The binder covers a patch of a bacterial DUF5675 domain-containing protein where two helical stretches, flanked by strands and loops, display arginines, lysines, acidic groups, a run of serines and a few hydrophobic side chains.

Target sequence: MKIIVDRFISDSESTISHISVDQRFVCFGLEDEFRAIKVLKETRIPAGTYKVALRTRGKHHQQYIERFKDIQHEGMLEVLEVPGFTDILIHCGNTHTDTEGCLLVGTSAHTDPENMSVSSSSIAYRKLYPLVVGAAKNGSLSITLEDNDR

Starting minibinder, 91 residues: DEEDEEEAEMLEMTLEDSKEDVKDLGNFKSLKENANFTKEDVEIVRKALIGVKKRAKKIISKDPERYKRHIKKAKQLIKKIEKILEEIEKQ

Modelled complex:
Amino acid sequence: MKIIVDRFISDSESTISHISVDQRFVCFGLEDEFRAIKVLKETRIPAGTYKVALRTRGKHHQQYIERFKDIQHEGMLEVLEVPGFTDILIHCGNTHTDTEGCLLVGTSAHTDPENMSVSSSSIAYRKLYPLVVGAAKNGSLSITLEDNDR
Amino acid sequence: DEEDEEEAEMLEMTLEDSKEDVKDLGNFKSLKENANFTKEDVEIVRKALIGVKKRAKKIISKDPERYKRHIKKAKQLIKKIEKILEEIEKQ
């Protein structure tokens, strides 16, 4: 199973993408901007293909167990083995100030330059997570990020 | 005691998450105008609201002398949830 993150627009703060699972569109993504020199929690991860697994350690999963009990939250979706990056998660949030270097999801995107966001992140998370959690558990989930914004 | 402080912190976290979820789920009408919002998405919203309502009801059953503020907020959230669910049923 493969998540495709098609980065199609960015500005000085944010990157917006289309997110699909096995060639079917699911939601929009939001990340930090590209930076030639990494700035901690403000730099998007390099384009490429990475393994995705479940992470049960840390505060995000502890909060999400109760919040997302309706979709049986079993662990955060963690993007593994990213050169120079750690703790890259897929989680809820609307703007680059919520990213902490991670990938946010939304049901719609606002692409006004210098004021970009995604909306209704918890709905988008409820759409994406059940589709991919099984593959994440059994080690068959990957994410491919493509730079189509530059 | 330490258990009471931990319970109060969990209730605060639950209320904040529930408030955010109600905000997101309550905007479904605006989302429905976007090309990618389906009948299946409406069911996701309905099931999520029922789940948030159940969590808020558990807060209301707590000790009213200890958790008066949390219970008040939970009742307010339940009222909002019930209005949103009514709007979904009218469609």
């Amino acid at each position: 199973m493969k998540i495709i993150v098609d980065r199609f627009i960015s500005d000085s703060e944010s990157t917006i993408s289309h997110i699909s699972v096995d060639q079917r569109f699911v939601c929009f993504g939001l990340e930090d901007e590209f930076r030639a020199i990494k700035v901690l929690k403000e730099t998007r991860i390099p384009a490429g293909t990475y393994k995705v697994a479940l992470r049960t350690r840390g505060k995000h999963h502890q909060q999400y167990i109760e919040r997302f009990k309706d979709i049986q939250h079993e662990g955060m979706l963690e993007v593994l083995e990213v050169p120079g990056f750690t703790d890259i998660l897929i989680h809820c949030g609307n703007t680059h100030t919520d990213t902490e270097g991670c990938l946010l999801v939304g049901t719609s995107a606002h692409t006004d330059p210098e004021n970009m966001s995604v909306s209704s992140s918890s709905i988008a998370y409820r759409k994406l997570y059940p589709l991919v959690v099984g593959a994440a558990k059994n080690g068959s989930l990957s994410i491919t990020l493509e730079d189509n914004d530059r | 005691d330490e258990e009471d402080e931990e319970e109060a912190e969990m209730l605060e976290m639950t209320l904040e998450d529930s408030k955010e979820d109600v905000k997101d789920l309550g905007n479904f009408k605006s989302l429905k105008e976007n090309a990618n919002f389906t009948k299946e998405d409406v069911e996701i919203v309905r099931k999520a609201l029922i789940g948030v309502k159940k969590r808020a009801k558990k807060i209301i059953s707590k000790d009213p002398e200890r958790y008066k503020r949390h219970i008040k907020k939970a009742k307010q959230l339940i009222k909002k949830i019930e209005k949103i669910l009514e709007e979904i049923e009218k469609q």

The binder meets this surface with its first two helices. Every structure here is computed, and every verdict on binding comes from scoring those modelled interfaces, with nothing measured. Each mutant is made from and compared with the reference, meaning the best design so far.

Problem: In binder helix 1, Asp21 forms salt bridges with target Arg67 and Arg126, and both it and Asp24 hydrogen-bond to target Ser122. What do D21Q and D24T do together?

Solution: Predicted affinity falls sharply, and the mutant has no reliable pose. Removing two carboxylates beside arginines and serines is the likely cause, though their shares cannot be separated.

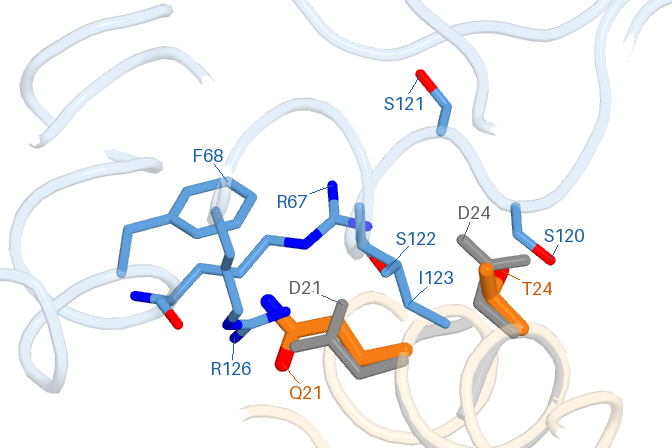
D21Q and D24T are overlaid on the reference pose near target Arg67, Ser122 and Arg126, with old side chains gray, new ones orange and target residues blue. Each close-up shows one of several predicted models, with close polar atoms joined by dashes; the text goes by what most predictions agree on, which may be fewer bonds.

Problem: Ala48, in binder helix 2, rests against target Arg126. How does A48S fare?

Solution: It underperforms in silico, despite new hydrogen bonds to target Asp70 and Arg126. These may not repay the cost of stripping water from a hydroxyl and fitting it in.

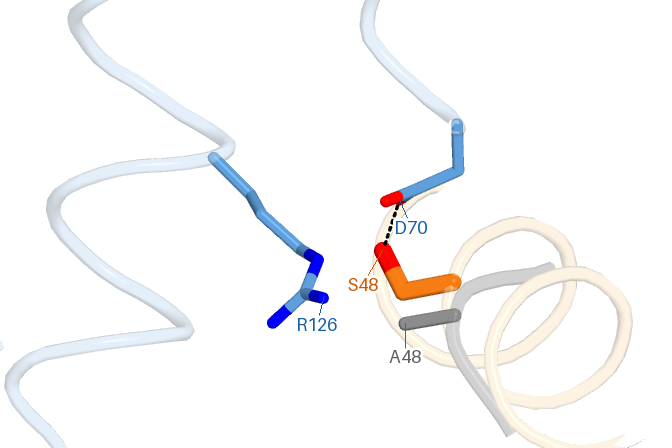
A48S is shown with target Asp70 and Arg126.

Problem: Binder Asp21 pairs with both target arginines, while Lys58 in helix 2 lies near the like charge of target Lys69. What follows from D21Q with K58D?

Solution: The result is a predicted loss. Gln21 hydrogen-bonds to target Arg126 but cannot form salt bridges, and Asp58 finds no steady partner. Target Arg67 also trades a bridge with binder Glu20 for one with Asp17. Losing the charge at 21 probably outweighs any relief from repulsion.

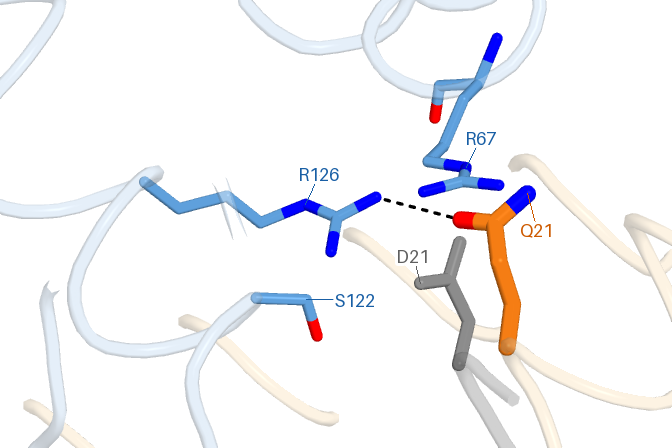
D21Q appears beside target Arg67, Ser122 and Arg126.

Problem: In binder helix 1, Asp17 leans on target Arg67 and Asn27 grazes target Ser120. What is the effect of D17Q with N27L?

Solution: The pair is expected to hurt. Both new residues keep those contacts, but binder Asp21 loses its hydrogen bond to target Ser122. Less negative charge near Arg67 may contribute.

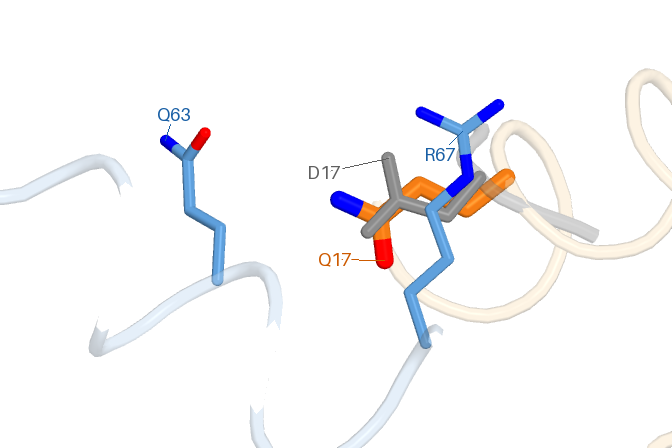
D17Q is drawn with target Gln63 and Arg67.

Problem: Binder Asp24 hydrogen-bonds to the backbone and side chain of target Ser122, and binder loop residue Asn36 skims target Phe25 and Lys127. What happens with D24N and N36F?

Solution: Predicted affinity falls, and the binder's placement becomes uncertain. Asparagine has aspartate's shape without its charge, so that charge may matter, although N36F could share the blame.

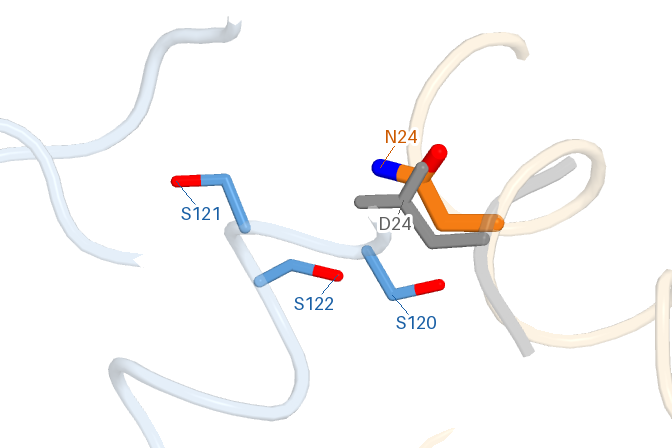
D24N sits by target Ser120, Ser121 and Ser122.

Problem: Binder Asp21 reaches target Arg67, Ser122 and Arg126. What does D21S do alone?

Solution: It brings a large predicted loss, with no dependable pose. This single mutation shows the weight of Asp21: short, neutral serine presumably cannot hold two arginines as a carboxylate does.

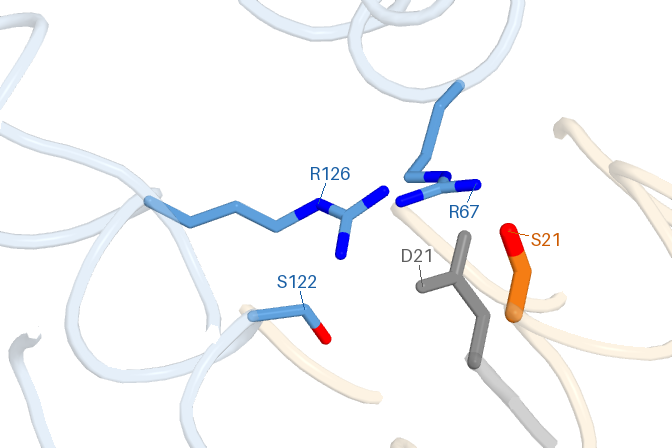
D21S is shown among target Arg67, Ser122 and Arg126.

Problem: Met13 in binder helix 1 contacts target Gln63, and Val45 in helix 2 contacts target Ile123. How do M13Y and V45W perform?

Solution: They are expected to reduce affinity. The rings keep the same partners and binder Asp17 gains a salt bridge to target Arg67, but binder Arg55 loses its hydrogen bond to the backbone of target Glu66. The extra bulk may shift the helices.

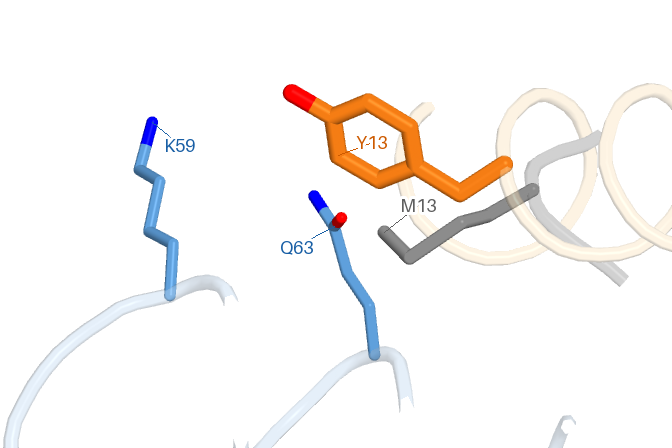
M13Y appears with target Lys59 and Gln63.

Problem: In binder helix 2, Glu40 brushes target Arg24, and Ile44 lies against target Arg126 and Lys127. What comes of E40L with I44K?

Solution: Predicted affinity drops steeply, and no trustworthy pose emerges. Lysine at 44 probably repels the basic residues that isoleucine packs against, and removing an acid at 40 may compound this.

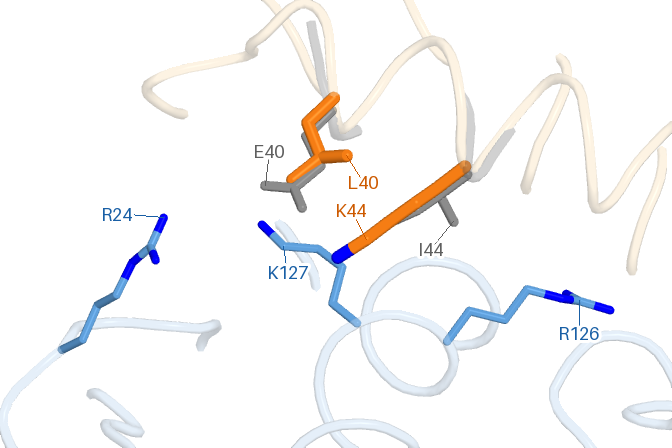
E40L and I44K are overlaid on the reference pose near target Arg24, Arg126 and Lys127.

Problem: Phe28, in binder helix 1, has no lasting contact with the target. Does F28Y matter?

Solution: The mutant outperforms in silico and becomes the reference. Tyr28 has no steady target contact either, but binder Phe37 now settles on target Thr107. An indirect effect on the loop carrying Phe37 is plausible.

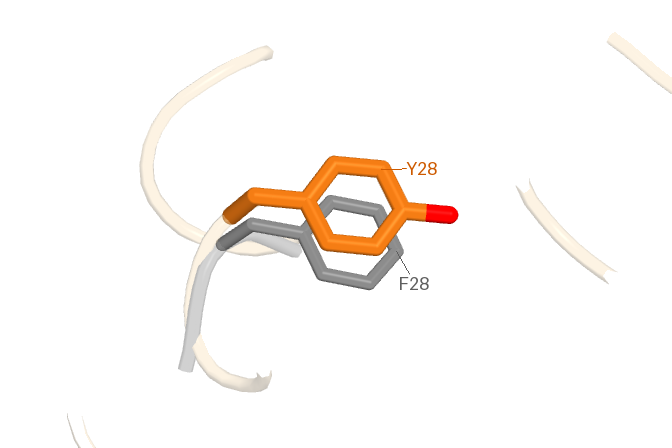
F28Y is shown with no target residue close enough to draw.

Problem: Binder Asp24 now hydrogen-bonds to the backbone of target Ser121 and Ser122, while binder Asn27 grazes target Ser120. What do D24H and N27H do?

Solution: They are expected to hurt badly, and the complex cannot be modelled with confidence. A bulky, mostly neutral ring at 24 is probably a poor substitute for a carboxylate facing backbone NH groups.

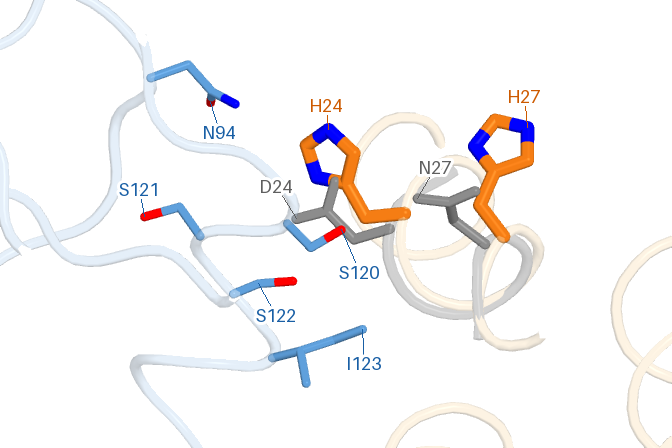
D24H and N27H are drawn with target Asn94 and Ser120 through Ile123.

Problem: In this reference, Glu20 of binder helix 1 only brushes target Arg67 and Asn94. How does E20W fare?

Solution: Predicted affinity falls. Tryptophan makes the same marginal contacts, while binder Ile44 loses its packing against target Lys127. The ring seems to offer nothing in return for the lost charge.

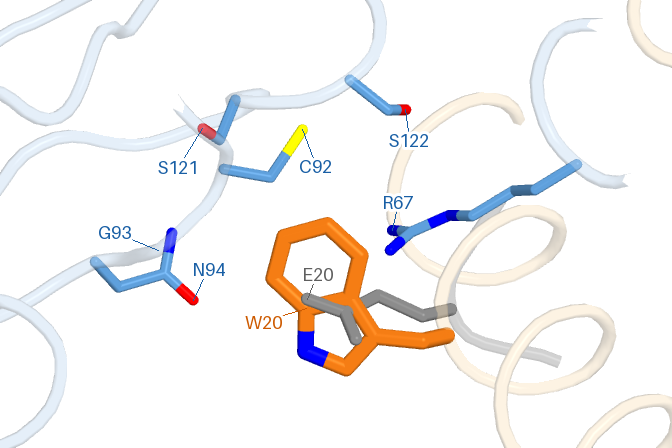
E20W appears near target Arg67, Asn94 and Ser121.

Problem: Binder loop residue Phe37 rests on target Thr107. What does F37Y change?

Solution: This mutant underperforms in silico. Tyr37 has no steady hold on the target, although binder Leu31 picks up target Ile123. The added hydroxyl may be hard to accommodate where the plain ring sits.

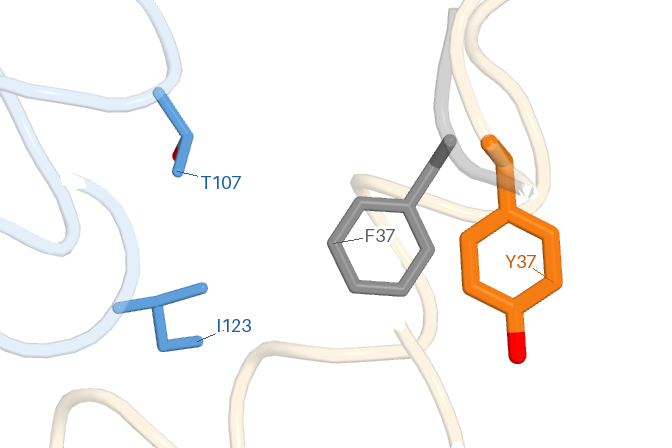
F37Y is shown with target Thr107 and Ile123.

Problem: Leu25 in binder helix 1 touches target Ile123, and Ala48 in helix 2 touches target Arg126. What results from L25M with A48G?

Solution: Predicted affinity rises, and both mutations join F28Y in the reference. Met25 stays against Ile123, while Gly48 scarcely reaches target Asp70 and Arg126. Flexible methionine may fit better, or glycine may give the arginine room; neither is tested alone.

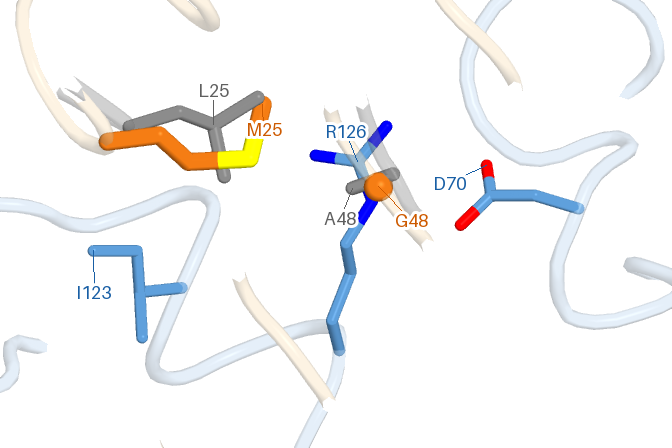
L25M and A48G are drawn with target Asp70, Ile123 and Arg126.

Problem: Binder Asp24 now hydrogen-bonds with target Ser120, Ser121 and Ser122, and Leu31 in binder helix 1 contacts target Thr107. What about D24I with L31H?

Solution: The predicted loss is large. Ile24 lies against target Ser120 and Ile123 without hydrogen bonds, and His31 bonds to Ser120. Binder Asn36, Phe37 and Asp41 all lose packing contacts. Losing the serine network likely loosens the wider interface.

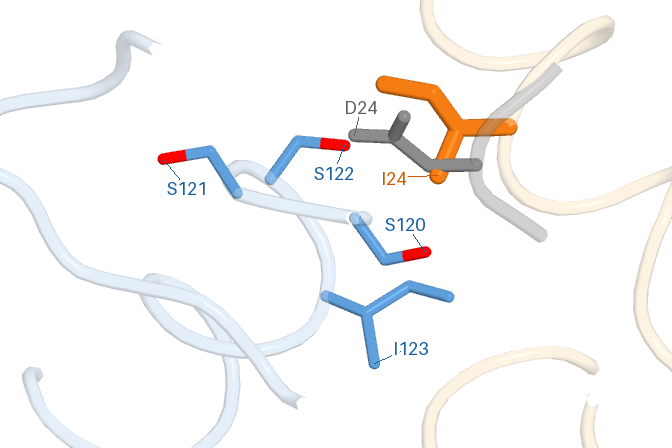
D24I sits beside target Ser120 through Ile123.

Problem: Binder Met25 contacts target Ile123, and binder Asn36 now rests on target Phe25. How do M25L and N36F perform?

Solution: Together they are expected to reduce affinity. Both keep their partners, while binder Asp24 shifts its packing from target Ile123 to Ser122. The contacts do not clearly explain the result.

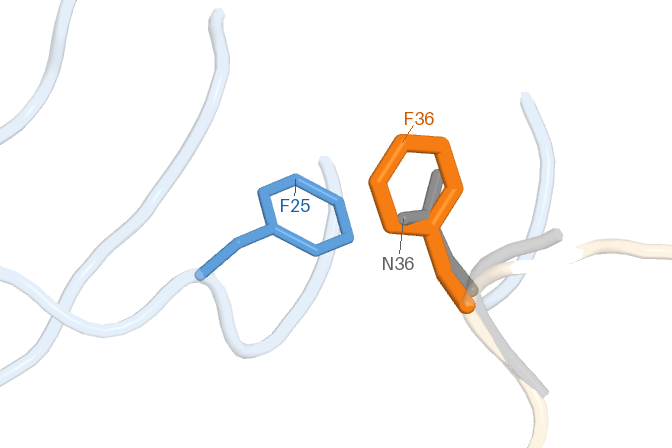
N36F is shown with target Phe25.

Problem: Binder Asp24 engages the target's serine run and Ile123. What does D24Q do alone?

Solution: Predicted affinity declines. Gln24 keeps hydrogen bonds to target Ser121 and Ser122 but loses the Ser120 bond and the Ile123 contact, and binder Leu31 and Phe37 leave target Thr107. A longer, neutral side chain apparently seats the binder less well.

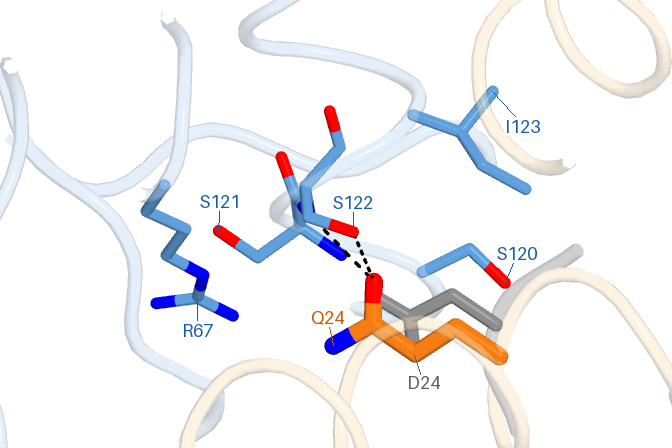
D24Q appears with target Arg67 and Ser120 through Ile123.

Problem: Binder Asp21 bridges target Arg67 and Arg126. Arg55 in binder helix 2 hydrogen-bonds to the backbone of target Glu66 and Arg67, near the like charge of Arg126. What do D21G and R55D do?

Solution: The mutant underperforms severely in silico and has no convincing pose. Losing Asp21 could suffice, as D21S suggests, and aspartate at 55 cannot donate arginine's hydrogen bonds to backbone carbonyls.

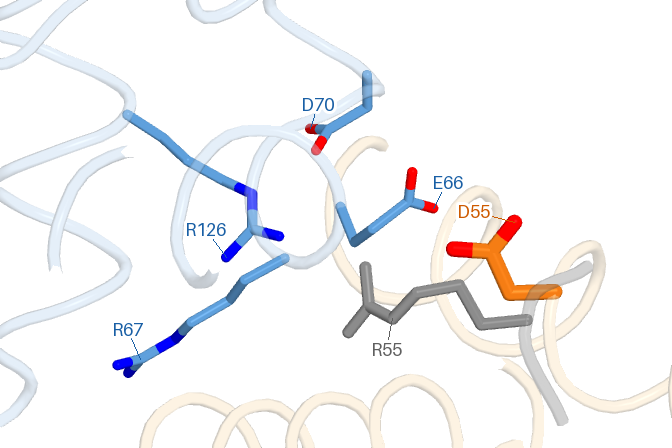
R55D is drawn with target Glu66, Arg67, Asp70 and Arg126.

Problem: Neither Met10 in binder helix 1 nor Gly51 in helix 2 steadily touches the target. What is the effect of M10Y with G51A?

Solution: The pair gives a predicted gain and enters the reference. Ala51 nestles against target Asp70, and Tyr10 grazes target Glu66. The new methyl may fill a gap and steady the helix, though tyrosine could also contribute.

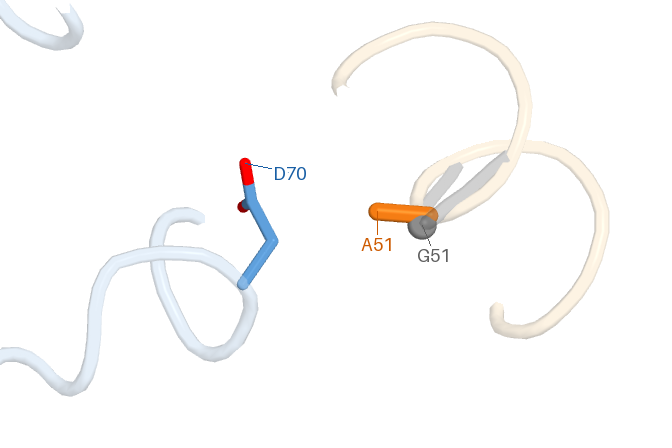
G51A is shown beside target Asp70.

The best design overall carries M10Y, L25M, F28Y, A48G and G51A. It far outperforms the start in silico, and its interface is predicted with confidence.

Final sequence: DEEDEEEAEYLEMTLEDSKEDVKDMGNYKSLKENANFTKEDVEIVRKGLIAVKKRAKKIISKDPERYKRHIKKAKQLIKKIEKILEEIEKQ

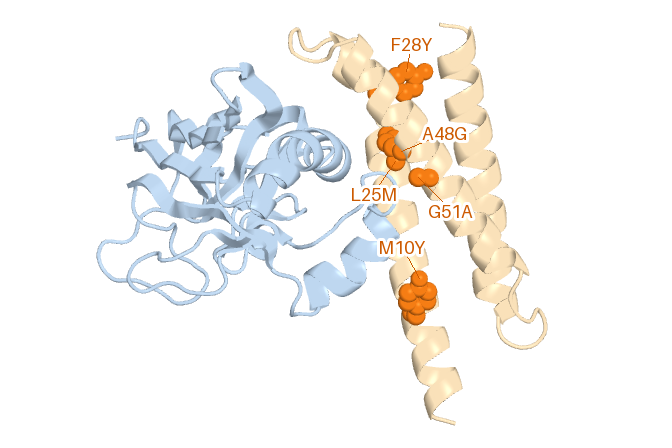
The whole final complex shows the target in pale blue and the binder in pale orange, with side chains that differ from the start as orange spheres.

The predictions favor, above all, two aspartates on binder helix 1: Asp21 to pair with target Arg67 and Arg126, and Asp24 to hydrogen-bond with the serine run. Every mutant replacing either is a predicted loss. Binder Asp17 and Asp41 add salt bridges to target Arg67 and Lys127 respectively, while binder Arg55 holds the target backbone at Glu66 and Arg67.

Around these, the models favor moderate hydrophobic packing: binder Met25 and Val45 on target Ile123, binder Ile44 along target Arg126 and Lys127, and binder Leu31 and Phe37 on target Thr107. Tyrosine at binder position 28 seems to help indirectly. Binder Met25 with Gly48, and Tyr10 with Ala51, are supported only as pairs.

The predictions argue against neutralizing the central aspartates, adding hydroxyls at binder positions 37 or 48, or placing tryptophan at 20. Paired mutations also cast doubt on positive charge at 44 and aromatic bulk at 13, 36 or 45.